# Designing a minibinder for a ribosomal protein acetyltransferase

The target is ribosomal protein S18-alanine N-acetyltransferase from Myxococcota. Its site spans several strands and the loops beside them.

Target sequence: MLVRPMDPADRARVVEIAGLGDQELDVDAELARSWARIWTAGDPVVAFLLAWAVADELHVINVATHPDHRRCGAARALLAELLTHARANRVRLVVLEVRRSNRAALSLYRSHGFCAMGIRRGYYADNAEDAIEMMLAIDPQSGQILPGRDEIALPEV

Starting binder, 94 residues: LDAFDLLASQRSLLDDNDDDDDGTISFDAIRRAIDEYSSFVGPERREALERLLDAAGAGDRVSQRDARLIYLGAAMIIAGQDVDIDDLVALFRR

Folding the sequences together gives this model.
């Protein structure tokens, strides 16, 4: 699946996909932020990933796939590109939040080396669901993903 | 360095929430953490941090989402990233 940095021409499609998601996102505000990074997947675009560069870390803020294209590997492709970017850019940590109930996403992140580090209780406004905070560590000199261990128990998939 | 240490300190704060836990976090605890990891920043960054905290603060406690955003914004400021403070403050506007 084609993954690339968001192009200005992608705006209307990214806004559409964001509006179908479960979290509010002001795409225009993110496009204006010097610390925001947005990748798109597919041609035509079917998914996007938004991350913030914060010091030497990358923090995933939003990952959304159009409902009609779920399970097409878009999230996996976006994650692979994010990690390629992180490894090439001296990033030390990649950090994300994921719904405690989202077993598919939890499994996907663990398969790439993310570990569960904590819980943000009541994080999601719609249903007060907890978020699992997951982290992936990178050696900034070599770009190698470092092994880690869960600090909390994850739900069985 | 100090931005990284601030972000790492957030996990300890999440663990220290009280037992009647409604998911909210003490705003004073967040302010103290930021003050600890920003003691050497100059007056311009200090002012930016105060603007961030003023925008985020509405009471004694904040949501987990707002706590996350405060820590991320503060870390950018402490690291000396070229960021527009108005864009950070806008994160808390409705």
């Amino acid at each position: 699946m084609l993954v690339r940095p968001m192009d200005p021409a992608d705006r209307a499609r990214v806004v559409e996909i964001a509006g179908l998601g479960d979290q509010e996102l002001d795409v225009d505000a993110e496009l204006a932020r010097s610390w925001a990074r947005i990748w798109t997947a597919g041609d035509p675009v079917v998914a996007f990933l938004l991350a913030w560069a914060v010091a030497d870390e990358l923090h995933v803020i939003n990952v959304a796939t159009h409902p009609d294209h779920r399970r097409c590997g878009a999230a996996r492709a976006l994650l692979a590109e994010l990690l390629t970017h992180a490894r090439a850019n001296r990033v030390r940590l990649v950090v994300l939040e994921v719904r405690r109930s989202n077993r598919a996403a939890l499994s996907l992140y663990r398969s790439h080396g993310f570990c569960a580090m904590g819980i943000r209780r009541g994080y999601y406004a719609d249903n007060a669901e907890d978020a699992i905070e997951m982290m992936l560590a990178i050696d900034p000199q070599s770009g190698q993903i470092l092994p880690g261990r869960d600090e909390i128990a994850l739900p069985e998939v | 360095l100090d931005a990284f240490d601030l972000l790492a300190s957030q996990r300890s704060l999440l663990d220290d929430n009280d037992d009647d836990d409604d998911g909210t976090i003490s705003f004073d605890a967040i302010r103290r953490a930021i003050d600890e990891y920003s003691s050497f920043v100059g007056p311009e960054r200090r002012e930016a941090l105060e603007r961030l905290l003023d925008a985020a603060g509405a009471g004694d406690r904040v949501s987990q989402r707002d706590a996350r955003l405060i820590y991320l914004g503060a870390a950018m400021i402490i690291a000396g990233q070229d960021v527009d403070i108005d864009d950070l403050v806008a994160l808390f506007r409705r």

On one side of the site, target W35, W52 and V54 form a hydrophobic patch. On the other lies a polar region around target E97, R120, Y123 and E133. The binder approaches with helices 1, 4 and 5 and nearby loops.

All structures and binding effects here are inferred by computation, not measured. Each mutant is made from the running best, initially the starting binder, and compared with it. Residues belong to the binder unless marked as the target's.

## The tryptophan patch and its edges

Q: What does L7Q+D87S do?

A: Predicted affinity stays about the same. In helix 1, L7 rests against target E57, whereas Q7 hydrogen-bonds to target E133. In helix 5, S87 replaces the aspartate's contact with target W35 by hydrogen bonding to target R33. The binder shifts, and A79 leaves target A55. Gains and losses may cancel, and neither mutation is kept.

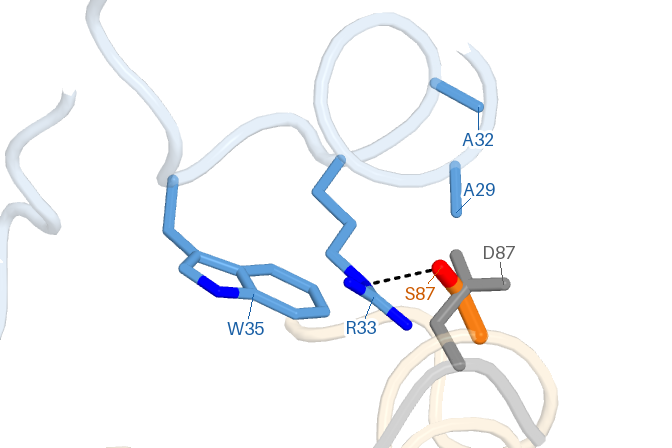
D87S is shown near target R33 and W35, with the old side chain gray, the new one orange and target residues blue. Each close-up shows one of several predicted models, with close polar atoms joined by dashes; the text goes by what most predictions agree on, which may be fewer bonds.

Q: How does M76K+R94M fare?

A: Predicted affinity falls sharply. M76 in helix 4 lies against target W35 and V54, while the terminal R94 has no lasting contact. The mutant cannot be placed reliably on the target, so its contacts are unknown. A charge in the hydrophobic patch is a plausible cause, though the mutations are not separated.

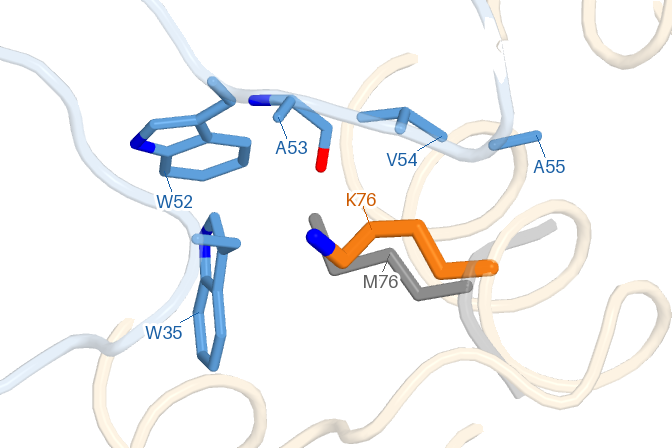
M76K is overlaid on the earlier design's pose, near target W35, W52 and V54.

Q: What happens with R65I+M76I+V83L?

A: There is a large fall in predicted affinity, again without a dependable model of the complex. Originally, R65 in helix 4 touches target Y123, while M76 and the loop residue V83 share target W35. Branched isoleucine may fit less well than flexible methionine, but any of the three mutations could be responsible.

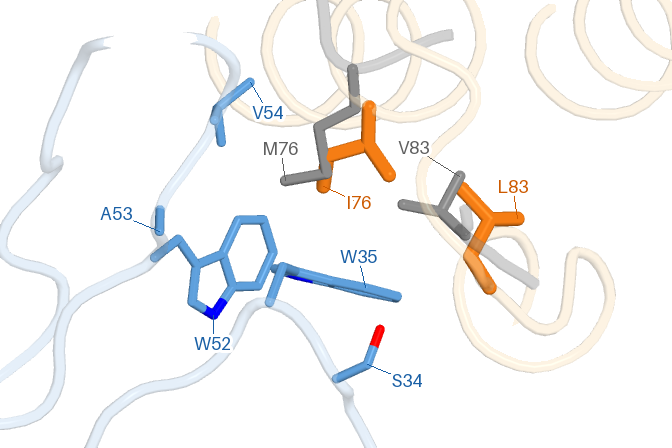
M76I and V83L are shown with target W35, W52 and V54.

## Around target R120 and Y123

Q: What is the effect of F4T+Q64L?

A: Predicted affinity holds roughly steady. Position 4 in helix 1 only grazes the target with either side chain. In helix 4, L64 keeps the glutamine's packing against target R120 and Y123 but loses its backbone hydrogen bond to that arginine. Elsewhere, D15 gains a salt bridge to target R120, and R68 loses its hydrogen bond to target Y123. The mutant is set aside.

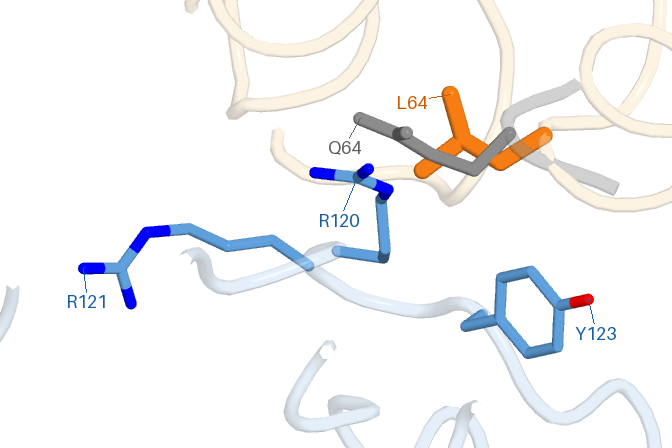
Q64L is shown beside target R120, R121 and Y123.

Q: What does R65Y+D87A change?

A: It makes little difference to predicted affinity. Y65 lies against target Y123 as the arginine does, and A87 still touches target W35, although D82 loses a backbone hydrogen bond to target S34. Neither original charge seems essential. The starting binder remains the running best.

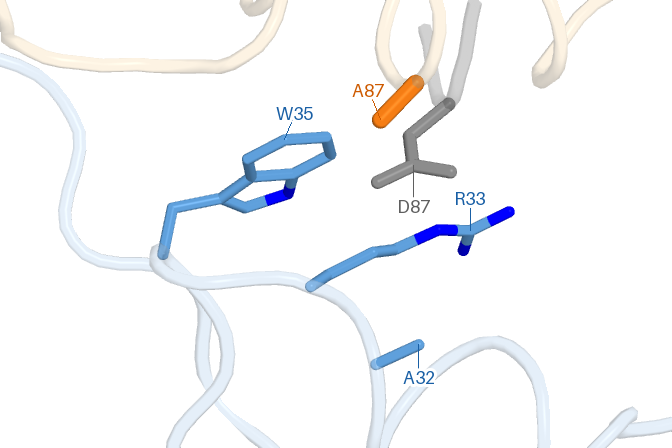
D87A is shown with target A32, R33 and W35.

Q: How does F4T+Q10M fare?

A: Predicted affinity rises, and this mutant becomes the running best. T4 only brushes target D56, and M10, also in helix 1, gives up the glutamine's hydrogen bond to target R120. The benefit may be indirect: D15 forms a salt bridge with target R120, Q64 bonds to the backbone of target R121, and R68 no longer crowds the like charge of target R120. Neither mutation is tested alone.

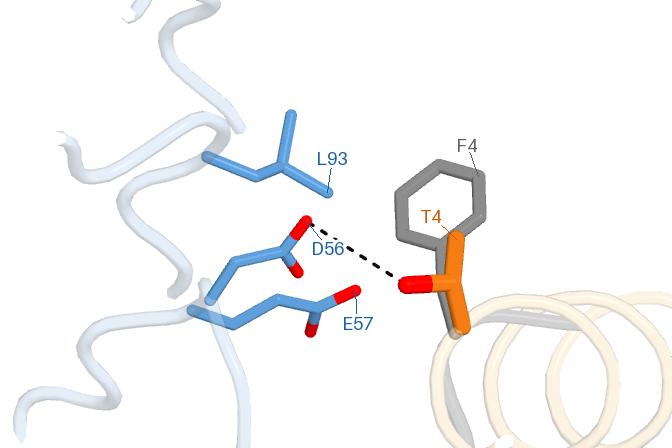
F4T is shown near target D56, E57 and L93.

Q: What follows from D15N+R65K+L69D?

A: Predicted affinity rises, and all three mutations join the running best. In the loop after helix 1, N15 trades the salt bridge for hydrogen bonds to target R120 and E133 and packing against target G118. A neutral amide may suit a spot between opposite charges. K65 stays against target Y123 and adds a hydrogen bond to target Q23, while D69 touches target W52 as leucine does. R11 also gains a salt bridge to target E133, so the credit cannot be assigned to one change.

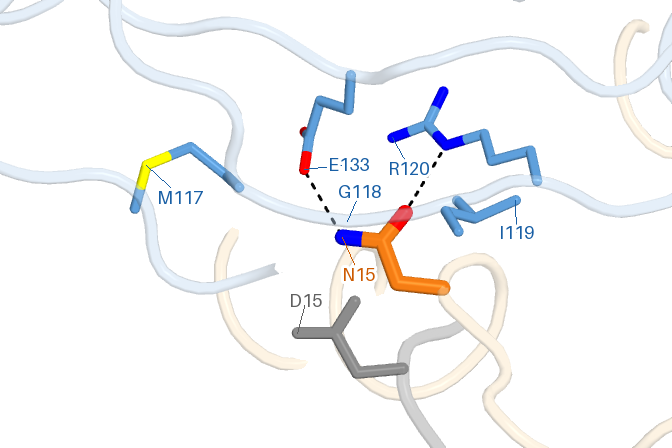
D15N is shown with target G118, R120 and E133.

Q: What happens with T4F+M10K?

A: Predicted affinity falls. The restored F4 remains at the fringe. Where M10 hardly reaches the target, K10 forms a salt bridge with target E133 but sits near the positive target R120. R11 loses its salt bridges to target E57 and E133, suggesting that the lysine competes with its own neighbor.

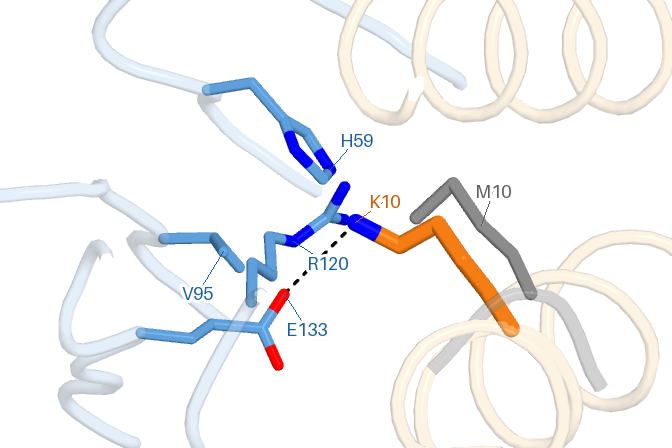
M10K is shown near target H59, R120 and E133.

Q: What does L14E+Q64E+L91E do?

A: Predicted affinity falls steeply. E14 in helix 1 and E64 both form salt bridges with target R120, and E91 in helix 5 pairs with target R33. Lost in exchange are L14's packing against target R120, Q64's contacts with target R121 and Y123, and L91's packing against target R33 and W52. N15 also lets go of target G118 and E133. The new charge pairs apparently cannot repay these losses.

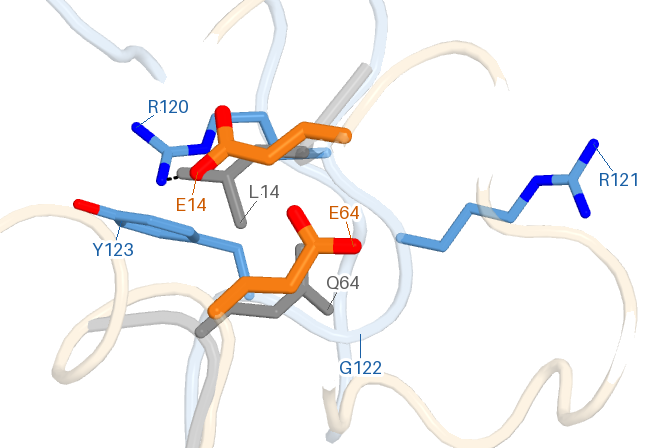
Q64E and L14E are shown with target R120, R121 and Y123.

Q: How does G23Q+R68Q compare?

A: Predicted affinity is essentially unchanged. G23, in a loop, only skims target R121, whereas the new glutamine lies against target R121 and G122. In helix 4, Q68 bonds to target R120 in place of the arginine's salt bridge to target E97 and hydrogen bond to target Y123. The changes may offset each other, and neither is kept.

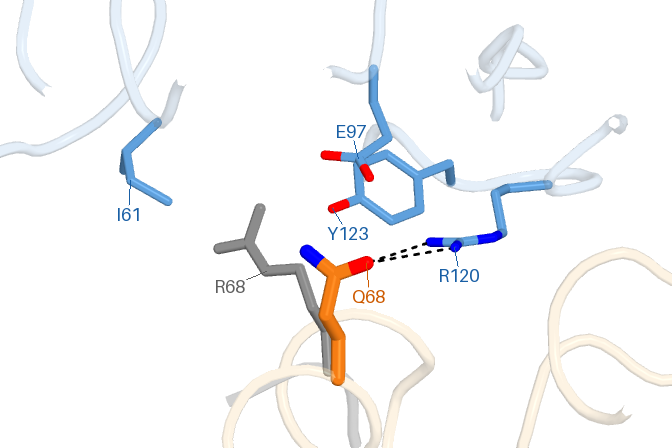
R68Q is shown among target E97, R120 and Y123.

Q: What comes of L7F+L14R+L88I?

A: The result is a fall in predicted affinity. F7 adds contact with target V54, and I88 in helix 5 stays against target W35. R14 forms salt bridges with target E97 and E133, but places a positive charge beside target R120, where leucine is neutral. That repulsion, and N15's lost contacts with target G118 and E133, may outweigh the gains.

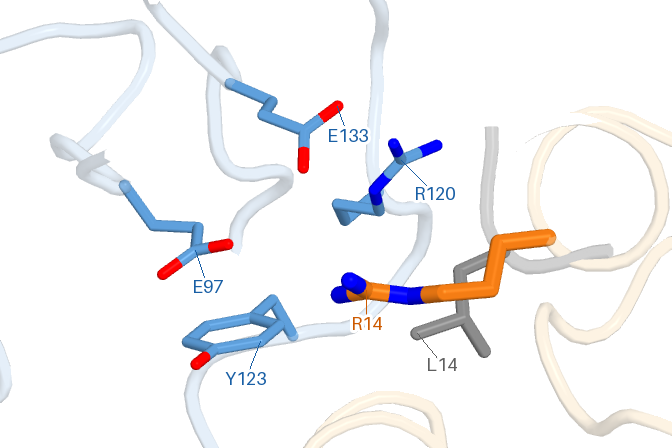
L14R is shown with target E97, R120 and E133.

## Across the hydrophobic and polar faces

Q: What is the effect of D19N+M76V+A79F?

A: Predicted affinity falls a long way. Loop position 19 makes no stable contact before or after. V76 still touches target W35 but no longer reaches target V54, and F79 in helix 4 loses the alanine's contact with target A55. Valine may be too short and phenylalanine too bulky. R11 and N15 also lose their bonds to target E133.

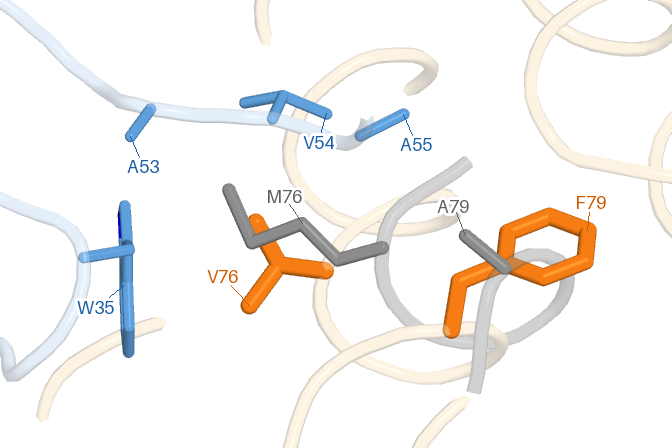
M76V and A79F are shown beside target W35, V54 and A55.

Q: How does L7I+R68Q+D87S fare?

A: Its predicted affinity falls. I7 and S87 preserve contact with target E57 and W35, respectively. Q68 hydrogen-bonds to target E97 and Y123 but cannot supply the salt bridge, and N15 and Q64 lose bonds to target E133 and R121, respectively. Since R68Q and D87S each appear in an earlier mutant with little net effect, their cost, if any, may depend on context.

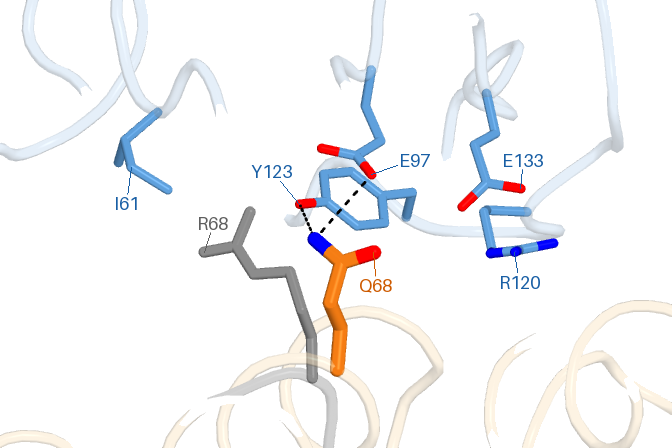
R68Q is shown with target E97, R120, Y123 and E133.

Q: What does L14V+N15F+N17I change?

A: Predicted affinity scarcely moves. The shorter V14 largely withdraws from target R120, and loop position 17 stays marginal. F15 replaces the asparagine's hydrogen bonds with packing across target M117, G118 and E133, while Q64 and Y71 gain hydrogen bonds to target R120. These may compensate, and the running best stands.

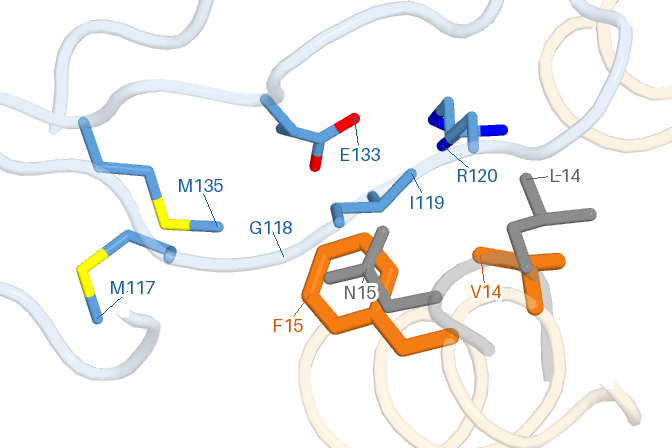
N15F and L14V are shown near target M117, G118, R120 and E133.

Q: What happens with M10P+Q64H+V83L?

A: Predicted affinity falls. H64 rests against target R120 and Y123 without the glutamine's bond to the backbone of target R121, and L83 stays on target W35. P10 loses the methionine's faint contacts. Proline may also distort helix 1, which would fit R11 and N15 losing contacts with target E133.

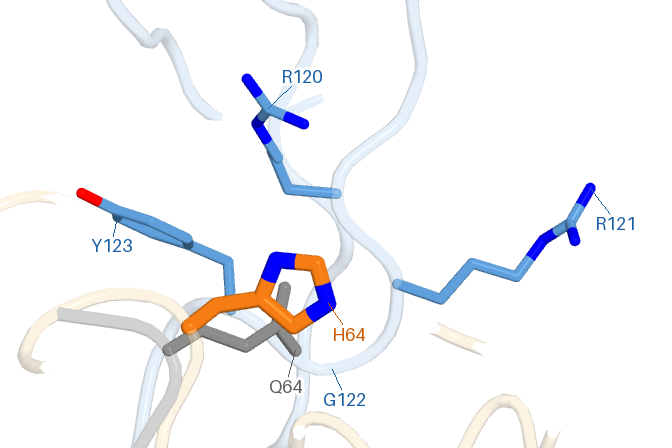
Q64H is shown beside target R120, R121 and Y123.

Q: What does M76K+L88N do?

A: It brings a fall in predicted affinity. K76 lies against target W35 and V54, as methionine does, but carries a charge to a nonpolar surface. N88 retains little of the leucine's contact with target W35. Poorer hydrophobic cover is a likely explanation, though N15 and Q64 lose contacts too.

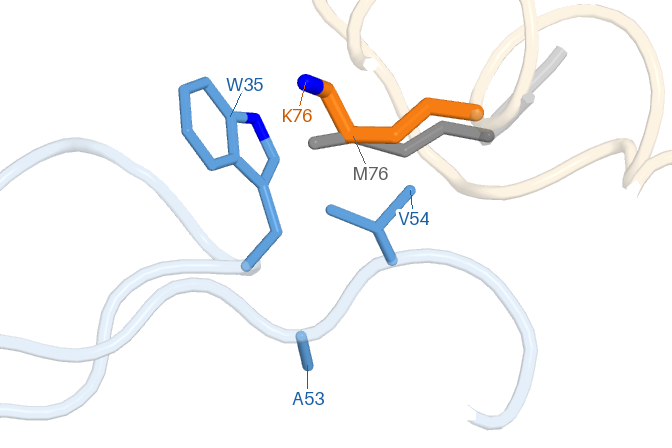
M76K is shown with target W35, A53 and V54.

Q: How does N17S+L91Y compare?

A: Predicted affinity remains about level, and the mutant is not kept. S17 loses a glancing contact with target R121. Y91 stays against target W52 but leaves target R33, which now pairs with D87. N15 loses its contacts with target G118 and E133 here too, so that loss alone does not explain the earlier falls.

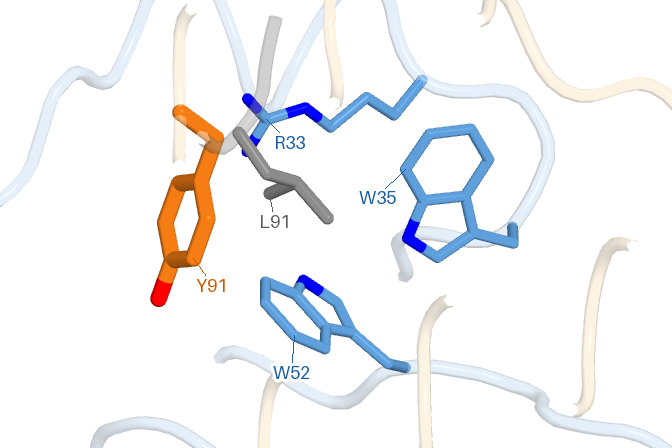
L91Y is shown near target R33, W35 and W52.

## The whole interface

The best design overall carries F4T+Q10M+D15N+R65K+L69D. Its predicted affinity is higher than the starting binder's, and its interface is modelled with confidence.

Final sequence: LDATDLLASMRSLLNDNDDDDDGTISFDAIRRAIDEYSSFVGPERREALERLLDAAGAGDRVSQKDARDIYLGAAMIIAGQDVDIDDLVALFRR

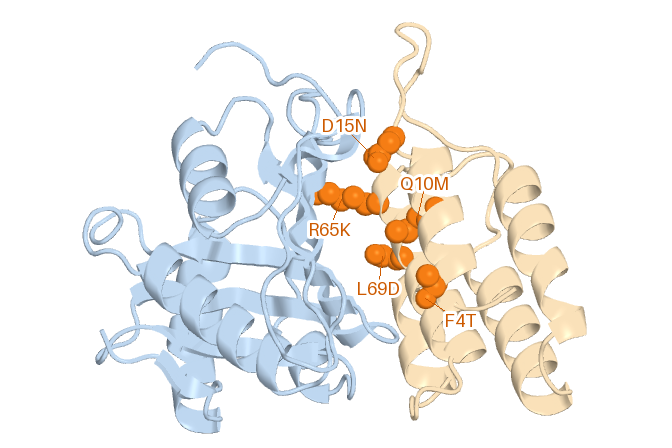
The final complex is shown with the target pale blue, the binder pale orange and the side chains that differ from the start as orange spheres.

Because the mutations come in groups, lessons about single positions are inferences. Over target W35, W52 and V54, the predictions favor well-fitted hydrophobic side chains, supplied by L72, M76, V83, L88 and L91. Small A79 sits against target A55, and Q81 bonds to the adjacent target backbone. Every mutant that replaces M76 has lower predicted affinity. There is more latitude nearby, with room for aspartate at 69, alanine at 87 or tyrosine at 91.

On the polar face, the predictions favor neutral residues around target R120: methionine at 10, a hydrophobic side chain at 14, asparagine or phenylalanine at 15, and glutamine at 64. Positive side chains have partners nearby, with R11 pairing with target E57 and E133, K65 reaching target Q23 and Y123, and R68 meeting target E97.

The predictions argue against charge or branching at 76, bulk at 79, a polar residue at 88, proline in helix 1, and added positive charge at 10 or 14. They also favor keeping existing packing over exchanging it for new salt bridges.